# Shaping a minibinder against a DUF3151 protein

The target is a DUF3151 domain-containing protein. Its site is mostly helical, with a patch of small and aromatic side chains bordered by charged ones.

Target sequence: MTIHENLLGGPPPTHLPDDPEPRELLAKGTSPAEVAGRYPASSLAWAQLADDAFERGAAVESYAYARTGYHRGLDALRRSGWKGHGPVPWEHEPNRGFLRALHALARAAQAIGEQEEYERCTQFLKDSSEAAARTLG

Starting binder, 88 residues: GDDDDDDDDDDDDRLSLYLFALAIAVIANNANNDDDGGGGDGEDTAKILKIMLKDFFYYYRELENLDPKELARIRRRARRLARRLRRS

Predicted structure:
Amino acid sequence: MTIHENLLGGPPPTHLPDDPEPRELLAKGTSPAEVAGRYPASSLAWAQLADDAFERGAAVESYAYARTGYHRGLDALRRSGWKGHGPVPWEHEPNRGFLRALHALARAAQAIGEQEEYERCTQFLKDSSEAAARTLG
Amino acid sequence: GDDDDDDDDDDDDRLSLYLFALAIAVIANNANNDDDGGGGDGEDTAKILKIMLKDFFYYYRELENLDPKELARIRRRARRLARRLRRS
């Protein structure tokens, strides 16, 4: 049936389940490398690694961490019913690890001269959450 | 809805995977250059490298079935990028 496709033009939002342990460890100052090693599915931990590497000027390192967080976030979205498109709201805090990893991936791609990947990831971030694009950009 | 507006642009995805492999290799090489034989941080770095490498191979399987000419082209592009990104 196409009825939900015709209402307001889109698939429903995807809301990832809460994952508080890596978030709480990071907030206490636990090393993001330790957190990512213990919770490899945590896009939030990989995004933090990517942010830290980018601040050090290590754009290639940041790219690897961001891509890992991005892939892990895609896996989690698919398990939660995401069909390859549709909103991933920034307002839902458990989604923020994926959105941060996607932003970090775009940022690192631009820094290493991969303009097409930067543009694709930036558009994907906007399509997923305009609030994330505004907040992170 | 069908979400088929993504085209058959598999070459960009494969180039992104080559960049991922290159980035992992850079991190591994930097860790070896700083190896003083002992820190607990080194164990965490090794663990996250193993995780990233496993993820790379999971997504790289489609590339093993690539036409050899396409694979050679992608590898040459990745090597050019690596030379540009090697800032010491």
């Amino acid at each position: 049936m196409t009825i939900h496709e015709n209402l307001l033009g889109g698939p429903p939002p995807t809301h990832l389940p809460d994952d508080p342990e890596p978030r709480e460890l990071l907030a206490k100052g636990t090393s993001p490398a330790e957190v990512a090693g213990r919770y490899p599915a945590s896009s939030l931990a990989w995004a933090q690694l990517a942010d830290d590497a980018f601040e050090r000027g290590a754009a290639v390192e940041s790219y690897a961490y961001a891509r890992t967080g991005y892939h892990r976030g895609l896996d989690a979205l698919r398990r939660s019913g995401w069909k390859g498109h549709g909103p991933v709201p920034w307002e839902h805090e458990p989604n923020r690890g994926f959105l941060r990893a996607l932003h970090a991936l775009a940022r690192a791609a631009q820094a290493i001269g991969e303009q097409e990947e930067y543009e694709r990831c930036t558009q994907f971030l906007k399509d997923s959450s305009e609030a994330a694009a505004r907040t992170l950009g | 809805g069908d979400d088929d507006d993504d085209d058959d642009d598999d070459d960009d995805d494969r180039l992104s995977l080559y960049l991922f492999a290159l980035a992992i290799a850079v991190i591994a090489n930097n860790a070896n250059n700083d190896d003083d034989g002992g820190g607990g941080d080194g164990e965490d770095t090794a663990k996250i490298l193993k995780i990233m490498l496993k993820d790379f191979f999971y997504y790289y399987r489609e590339l093993e079935n690539l036409d050899p000419k396409e694979l050679a082209r992608i590898r040459r592009r990745a090597r050019r990028l690596a030379r540009r990104l090697r800032r010491s």

The binder's first helix lies across target Val60, Tyr63 and Ala64, and its second covers target Trp46, Tyr65 and Thr68. Each variant carries mutations in the template, the best binder so far, and is compared with it. Nothing here has been made or tested, so every structure and binding effect is a prediction.

## 1. p.Val26Ile/p.Met52Leu/p.Asp55Leu/p.Arg77Tyr

What happens when two hydrophobic residues change shape and two charges go?

Prediction: The modelled interaction gets much weaker, with no reliable pose. In the template, binder Val26 touches target Val60, and binder Met52 nestles among target Trp46, Ala64, Tyr65 and Thr68. Binder Asp55 and Arg77 form salt bridges with target Arg72 and Glu114, respectively. Any of the four mutations could be responsible.

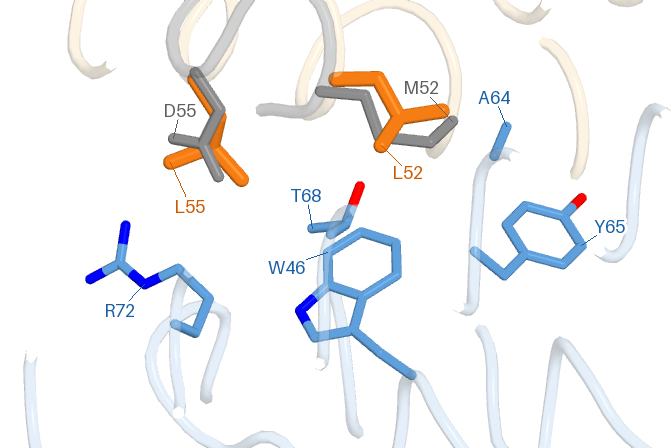
Binder p.Met52Leu/p.Asp55Leu near target Trp46, Tyr65 and Arg72, with old side chains gray, new ones orange and target residues blue. Only one of the repeated predictions is pictured each time, with dashes for its possible hydrogen bonds; the text follows the consensus of the predictions, so the two can differ.

## 2. p.Lys47Arg

Does it matter which positive residue sits here in helix 2?

Prediction: Modelled strength stays about level. Arginine still rests against target Gly37 but loses lysine's hydrogen bond to that backbone. The bond from binder Tyr59 to target Asp75 also goes, so neither seems essential. The template is kept.

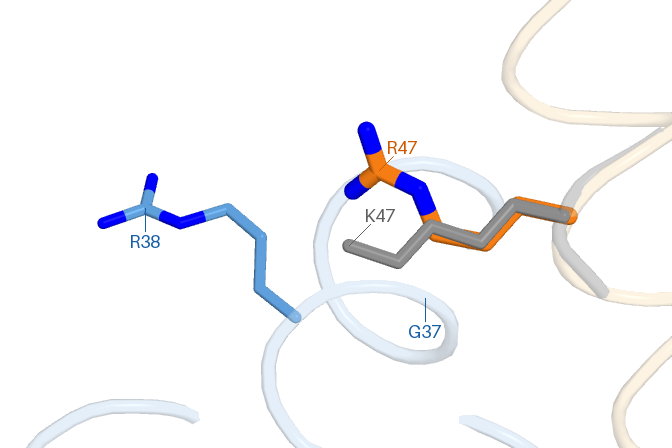
Binder p.Lys47Arg beside target Gly37 and Arg38.

## 3. p.Asp55Thr

Can a small neutral residue stand in for an acid?

Prediction: The modelled interaction hardly changes, and the template stays. Threonine gives up the salt bridge to target Arg72 and leans on target Thr68 and His71, while binder Tyr59 again loses its hydrogen bond. The new packing may offset those losses.

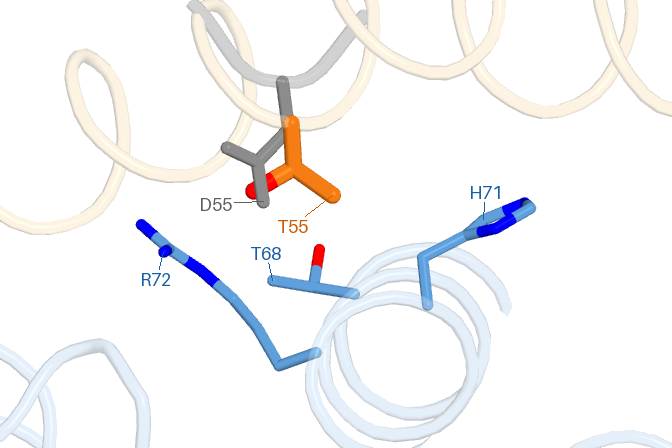
Binder p.Asp55Thr with target Thr68, His71 and Arg72.

## 4. p.Phe20Trp

What does a larger ring do in helix 1?

Prediction: It leaves the modelled interaction much as it was. Like phenylalanine, tryptophan contacts target Ala64, Arg67, Thr68 and His71. It adds hydrogen bonds to the target's Thr68 and Ala64 backbone, but extra bonds need not bring a net gain. Phenylalanine remains.

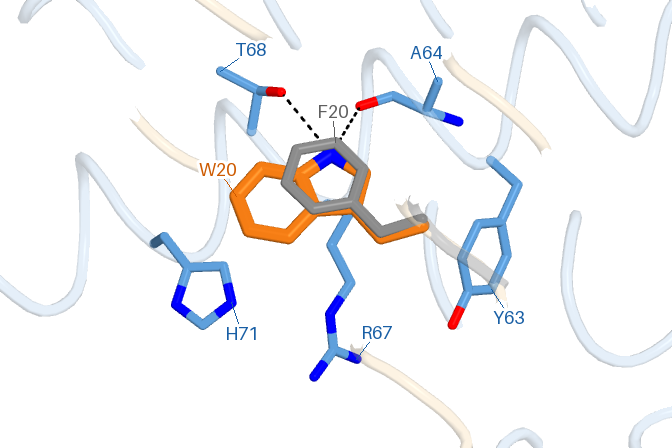
Binder p.Phe20Trp among target Ala64, Arg67, Thr68 and His71.

## 5. p.Phe20Thr/p.Ala23Phe/p.Met52Ser/p.Leu85Phe

Suppose two side chains shrink while two grow?

Prediction: The modelled interaction weakens sharply, and no dependable pose emerges. Shortening binder Phe20 and Met52 could leave gaps over target Ala64 and Thr68. Binder Ala23 and Leu85 both adjoin target Val60, where new rings might crowd. These effects cannot be separated.

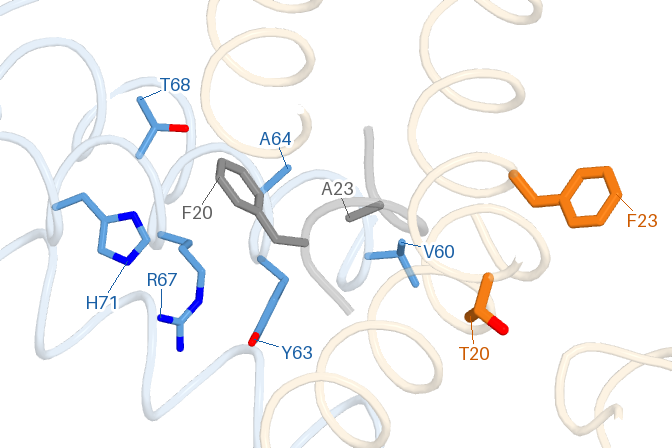
Binder p.Phe20Thr/p.Ala23Phe laid onto the template's pose, near target Val60, Ala64 and Arg67.

## 6. p.Leu15Arg

How does a positive charge fare in place of this helix 1 leucine?

Prediction: The modelled interaction gets stronger. Leucine only grazes target Glu114, whereas arginine lies against it and forms salt bridges with both it and target Glu116. A long, positive side chain appears to suit this acidic edge. This variant becomes the template.

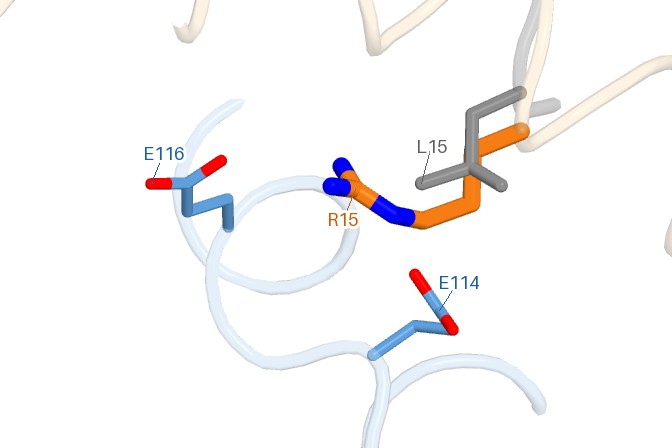
Binder p.Leu15Arg with target Glu114 and Glu116.

## 7. p.Asp55Phe

What if an aromatic ring replaces the acid at binder position 55?

Prediction: A large drop in modelled strength follows. The ring contacts target His71 and Arg72, but the salt bridge is gone. Farther away, binder Asp12 and Asp44 stop packing against target Arg120 and Glu34, respectively. Since threonine was tolerated without the bridge, bulk is the likelier problem.

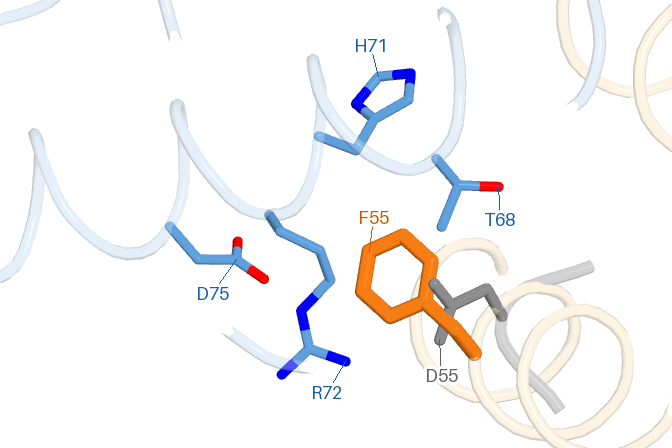
Binder p.Asp55Phe near target His71, Arg72 and Asp75.

## 8. p.Ser16Glu

What comes of adding an acid to helix 1?

Prediction: There is no clear change in the modelled interaction. In this template, serine hydrogen-bonds to target Arg67. Glutamate forms salt bridges with target Arg67 and Arg120 but also presses against negative target Glu117, so attraction and repulsion may cancel. Serine stays.

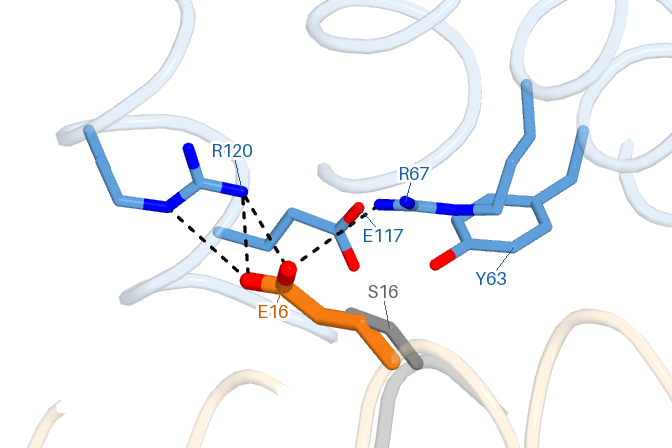
Binder p.Ser16Glu among target Arg67, Glu117 and Arg120.

## 9. p.Asp8Phe/p.Leu19Gln/p.Ala23Pro/p.Asn30Asp

How do four mutations along helix 1 play out?

Prediction: They make the modelled interaction far weaker and leave the pose uncertain. Binder Asp8 has no lasting contact to lose, but binder Leu19 covers target Tyr63 and Glu114, a role that may suit polar glutamine poorly. Proline could distort the helix over target Val60 and Ala64, and binder Asp30 could repel target Glu61. No single cause is isolated.

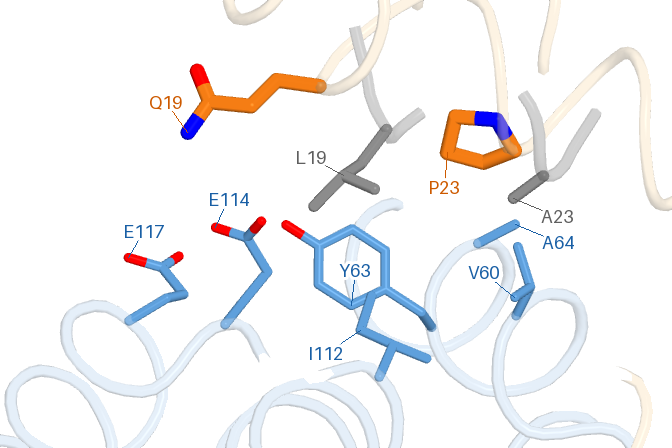
Binder p.Leu19Gln/p.Ala23Pro near target Val60, Tyr63, Ala64 and Glu114.

## 10. p.Phe20Trp

Does tryptophan behave differently now that the binder carries Arg15?

Prediction: Once more, modelled strength is essentially unchanged. Phenylalanine in this template contacts target Ala64 and Arg67, and tryptophan keeps both while reaching target His71. Meanwhile binder Asp12 loses its packing and salt bridge with target Arg120. Either ring seems acceptable, and the template stands.

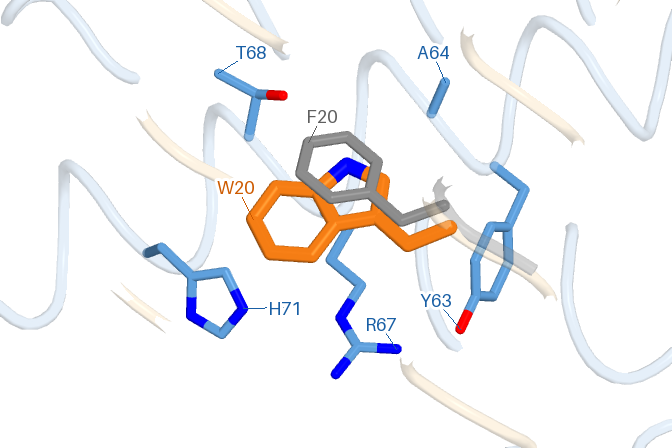
Binder p.Phe20Trp with target Ala64, Arg67 and His71.

## 11. p.Phe20Asp

And if the same position becomes acidic?

Prediction: The modelled interaction gets weaker. Aspartate gains a salt bridge to target Arg67 and a hydrogen bond to target Tyr63, but leaves target Ala64. Binder Asp12 also parts from target Arg120, and binder Arg15 no longer packs against target Glu114. Polar bonds apparently cannot fully replace the ring.

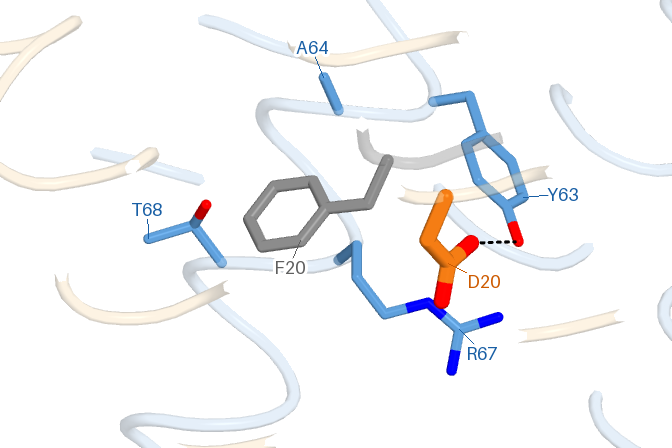
Binder p.Phe20Asp near target Tyr63, Ala64 and Arg67.

## 12. p.Asp12Arg/p.Leu19Ile/p.Asp44His/p.Tyr59Phe

What follows from replacing two acids, reshaping a leucine and removing a hydroxyl?

Prediction: Together they strengthen the modelled interaction, giving a new template. Binder Arg12 ends the aspartate's like-charge pairing with target Glu116, though it trades a salt bridge with target Arg120 for possible repulsion. Binder His44 keeps contact with target Ala33 and Glu34 without setting acid against acid.

Binder Ile19 still covers target Tyr63 and Glu114, binder Phe59 still meets target His71, and binder Asp41 gains a hydrogen bond to target Ser31. Less repulsion between acids may help, but the credit belongs to the whole set.

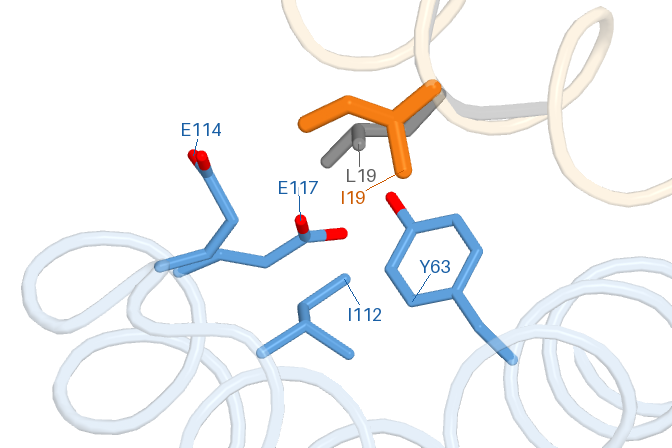
Binder p.Leu19Ile near target Tyr63 and Glu114.

## 13. p.Arg15Leu

What happens if binder position 15 returns to leucine?

Prediction: The reversal weakens the modelled interaction. Leucine keeps contact with target Glu114 but cannot form arginine's salt bridge. This supports the inference that the charge matters, and arginine is retained.

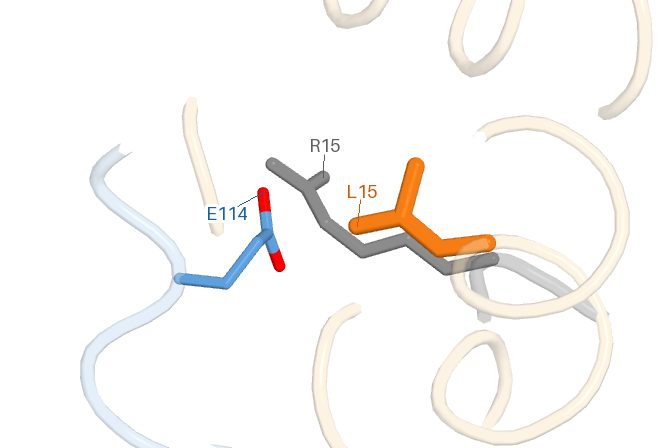
Binder p.Arg15Leu beside target Glu114.

## 14. p.Phe20Ile

Can a branched hydrophobic residue do the job of a ring?

Prediction: The modelled interaction becomes much weaker. Isoleucine touches target Arg67 but misses target Ala64, and a new contact between binder Ile19 and target Ile112 does not compensate. It fares worse than aspartate did in the previous template, perhaps because it offers neither a broad ring nor polar bonds.

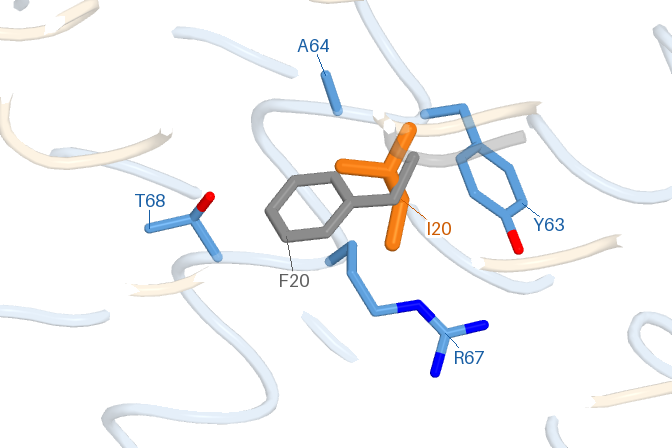
Binder p.Phe20Ile near target Ala64 and Arg67.

## 15. p.Phe59Leu

How does exchanging a ring for a branched residue go in helix 2?

Prediction: Here the modelled interaction grows stronger, and the variant becomes the template. Both side chains rest against target His71, so the contacts do not explain the gain.

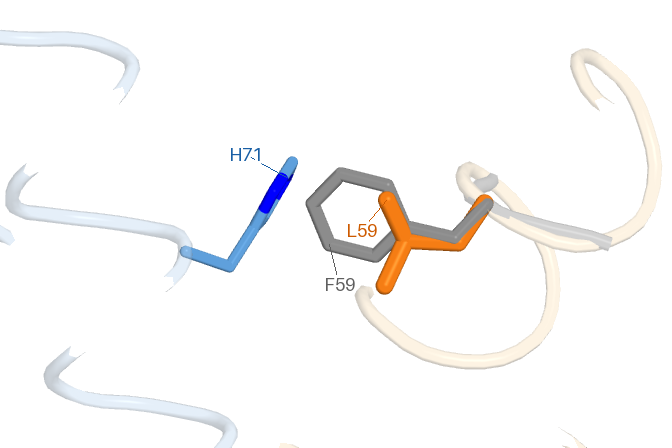
Binder p.Phe59Leu beside target His71.

## 16. p.Ile27Tyr/p.Lys47Leu/p.Met52Val/p.Leu59Ser

What do one new ring and three shorter side chains bring?

Prediction: The result is a far weaker modelled interaction, without a trustworthy pose. Tyrosine may crowd target Glu61 and Tyr65, where binder Ile27 sits. Leucine cannot make binder Lys47's hydrogen bond to target Gly37. Valine and serine may fall short of target Trp46 and His71, respectively. The individual costs are unknown.

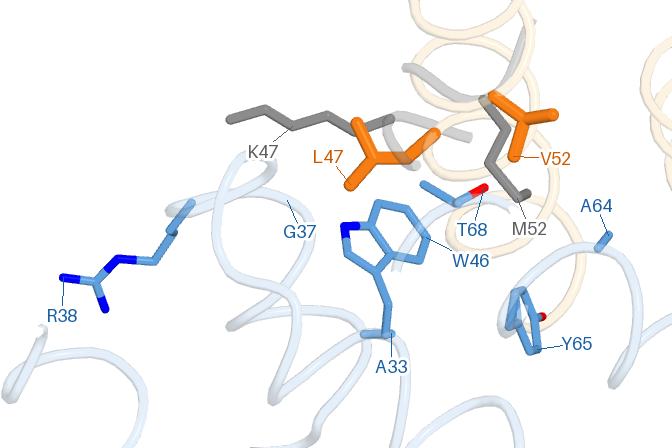
Binder p.Met52Val/p.Lys47Leu near target Gly37, Trp46 and Tyr65.

## 17. p.Ile19Leu/p.Phe20Ile/p.Asn30Met/p.His44Asn

How does isoleucine at binder position 20 fare alongside three other mutations?

Prediction: Modelled strength falls steeply. The pose shifts, binder Ile20 finds no stable contact, and binder Ala23 leaves target Val60 and Ala64. Binder Met30 swaps a hydrogen bond to target Glu61 for packing against it and target Tyr65. Binder Leu19 adds target Glu117 and a backbone hydrogen bond to target Tyr63, while binder Asn44 keeps histidine's partners. Losing the ring is a plausible cause, since that mutation was very costly alone.

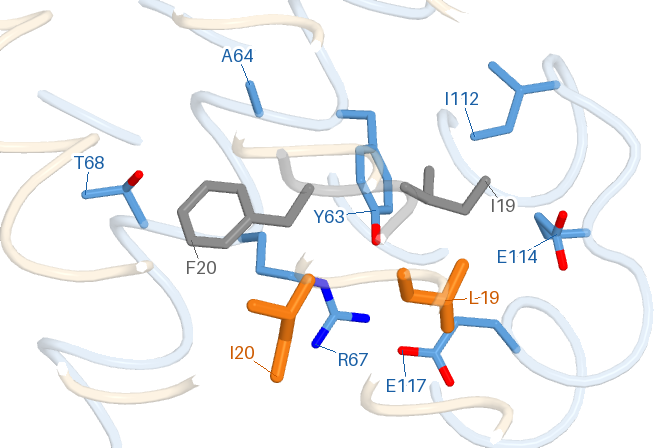
Binder p.Ile19Leu/p.Phe20Ile near target Tyr63, Ala64, Arg67 and Glu114.

## What this target wants

The best design is variant 15, which differs from the start by p.Asp12Arg/p.Leu15Arg/p.Leu19Ile/p.Asp44His/p.Tyr59Leu. Its modelled interaction is much stronger than the starting binder's, and its interface is predicted with confidence.

Final binder: GDDDDDDDDDDRDRRSLYIFALAIAVIANNANNDDDGGGGDGEHTAKILKIMLKDFFYLYRELENLDPKELARIRRRARRLARRLRRS

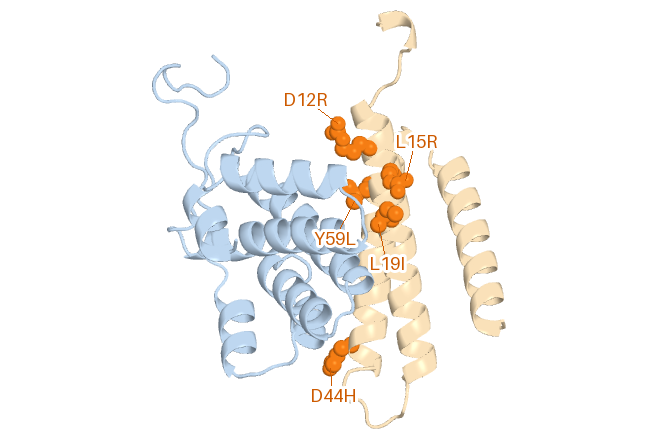
The final complex, with the target pale blue, the binder pale orange and side chains that differ from the start as orange spheres.

The predictions favor an aromatic ring at binder position 20, over target Ala64 and Arg67, and arginine at binder position 15, facing target Glu114. At binder position 59, they prefer leucine to phenylalanine against target His71. Binder position 55 accepts aspartate or threonine near target Arg72.

The remaining hydrophobic core comprises binder Ile19, Ala23, Val26 and Ile27 along target Val60 to Tyr65, and binder Ile48, Ile51 and Met52 around target Trp46. Keeping it is prudent, although none of these positions is tested alone. Binder Arg12 and His44 are likewise supported only as part of a set.

The predictions argue against isoleucine or aspartate at binder position 20, leucine at 15, phenylalanine at 55, and drastic changes to several core residues at once. They also give little reason to add polar bonds at the expense of packing or beside a like charge.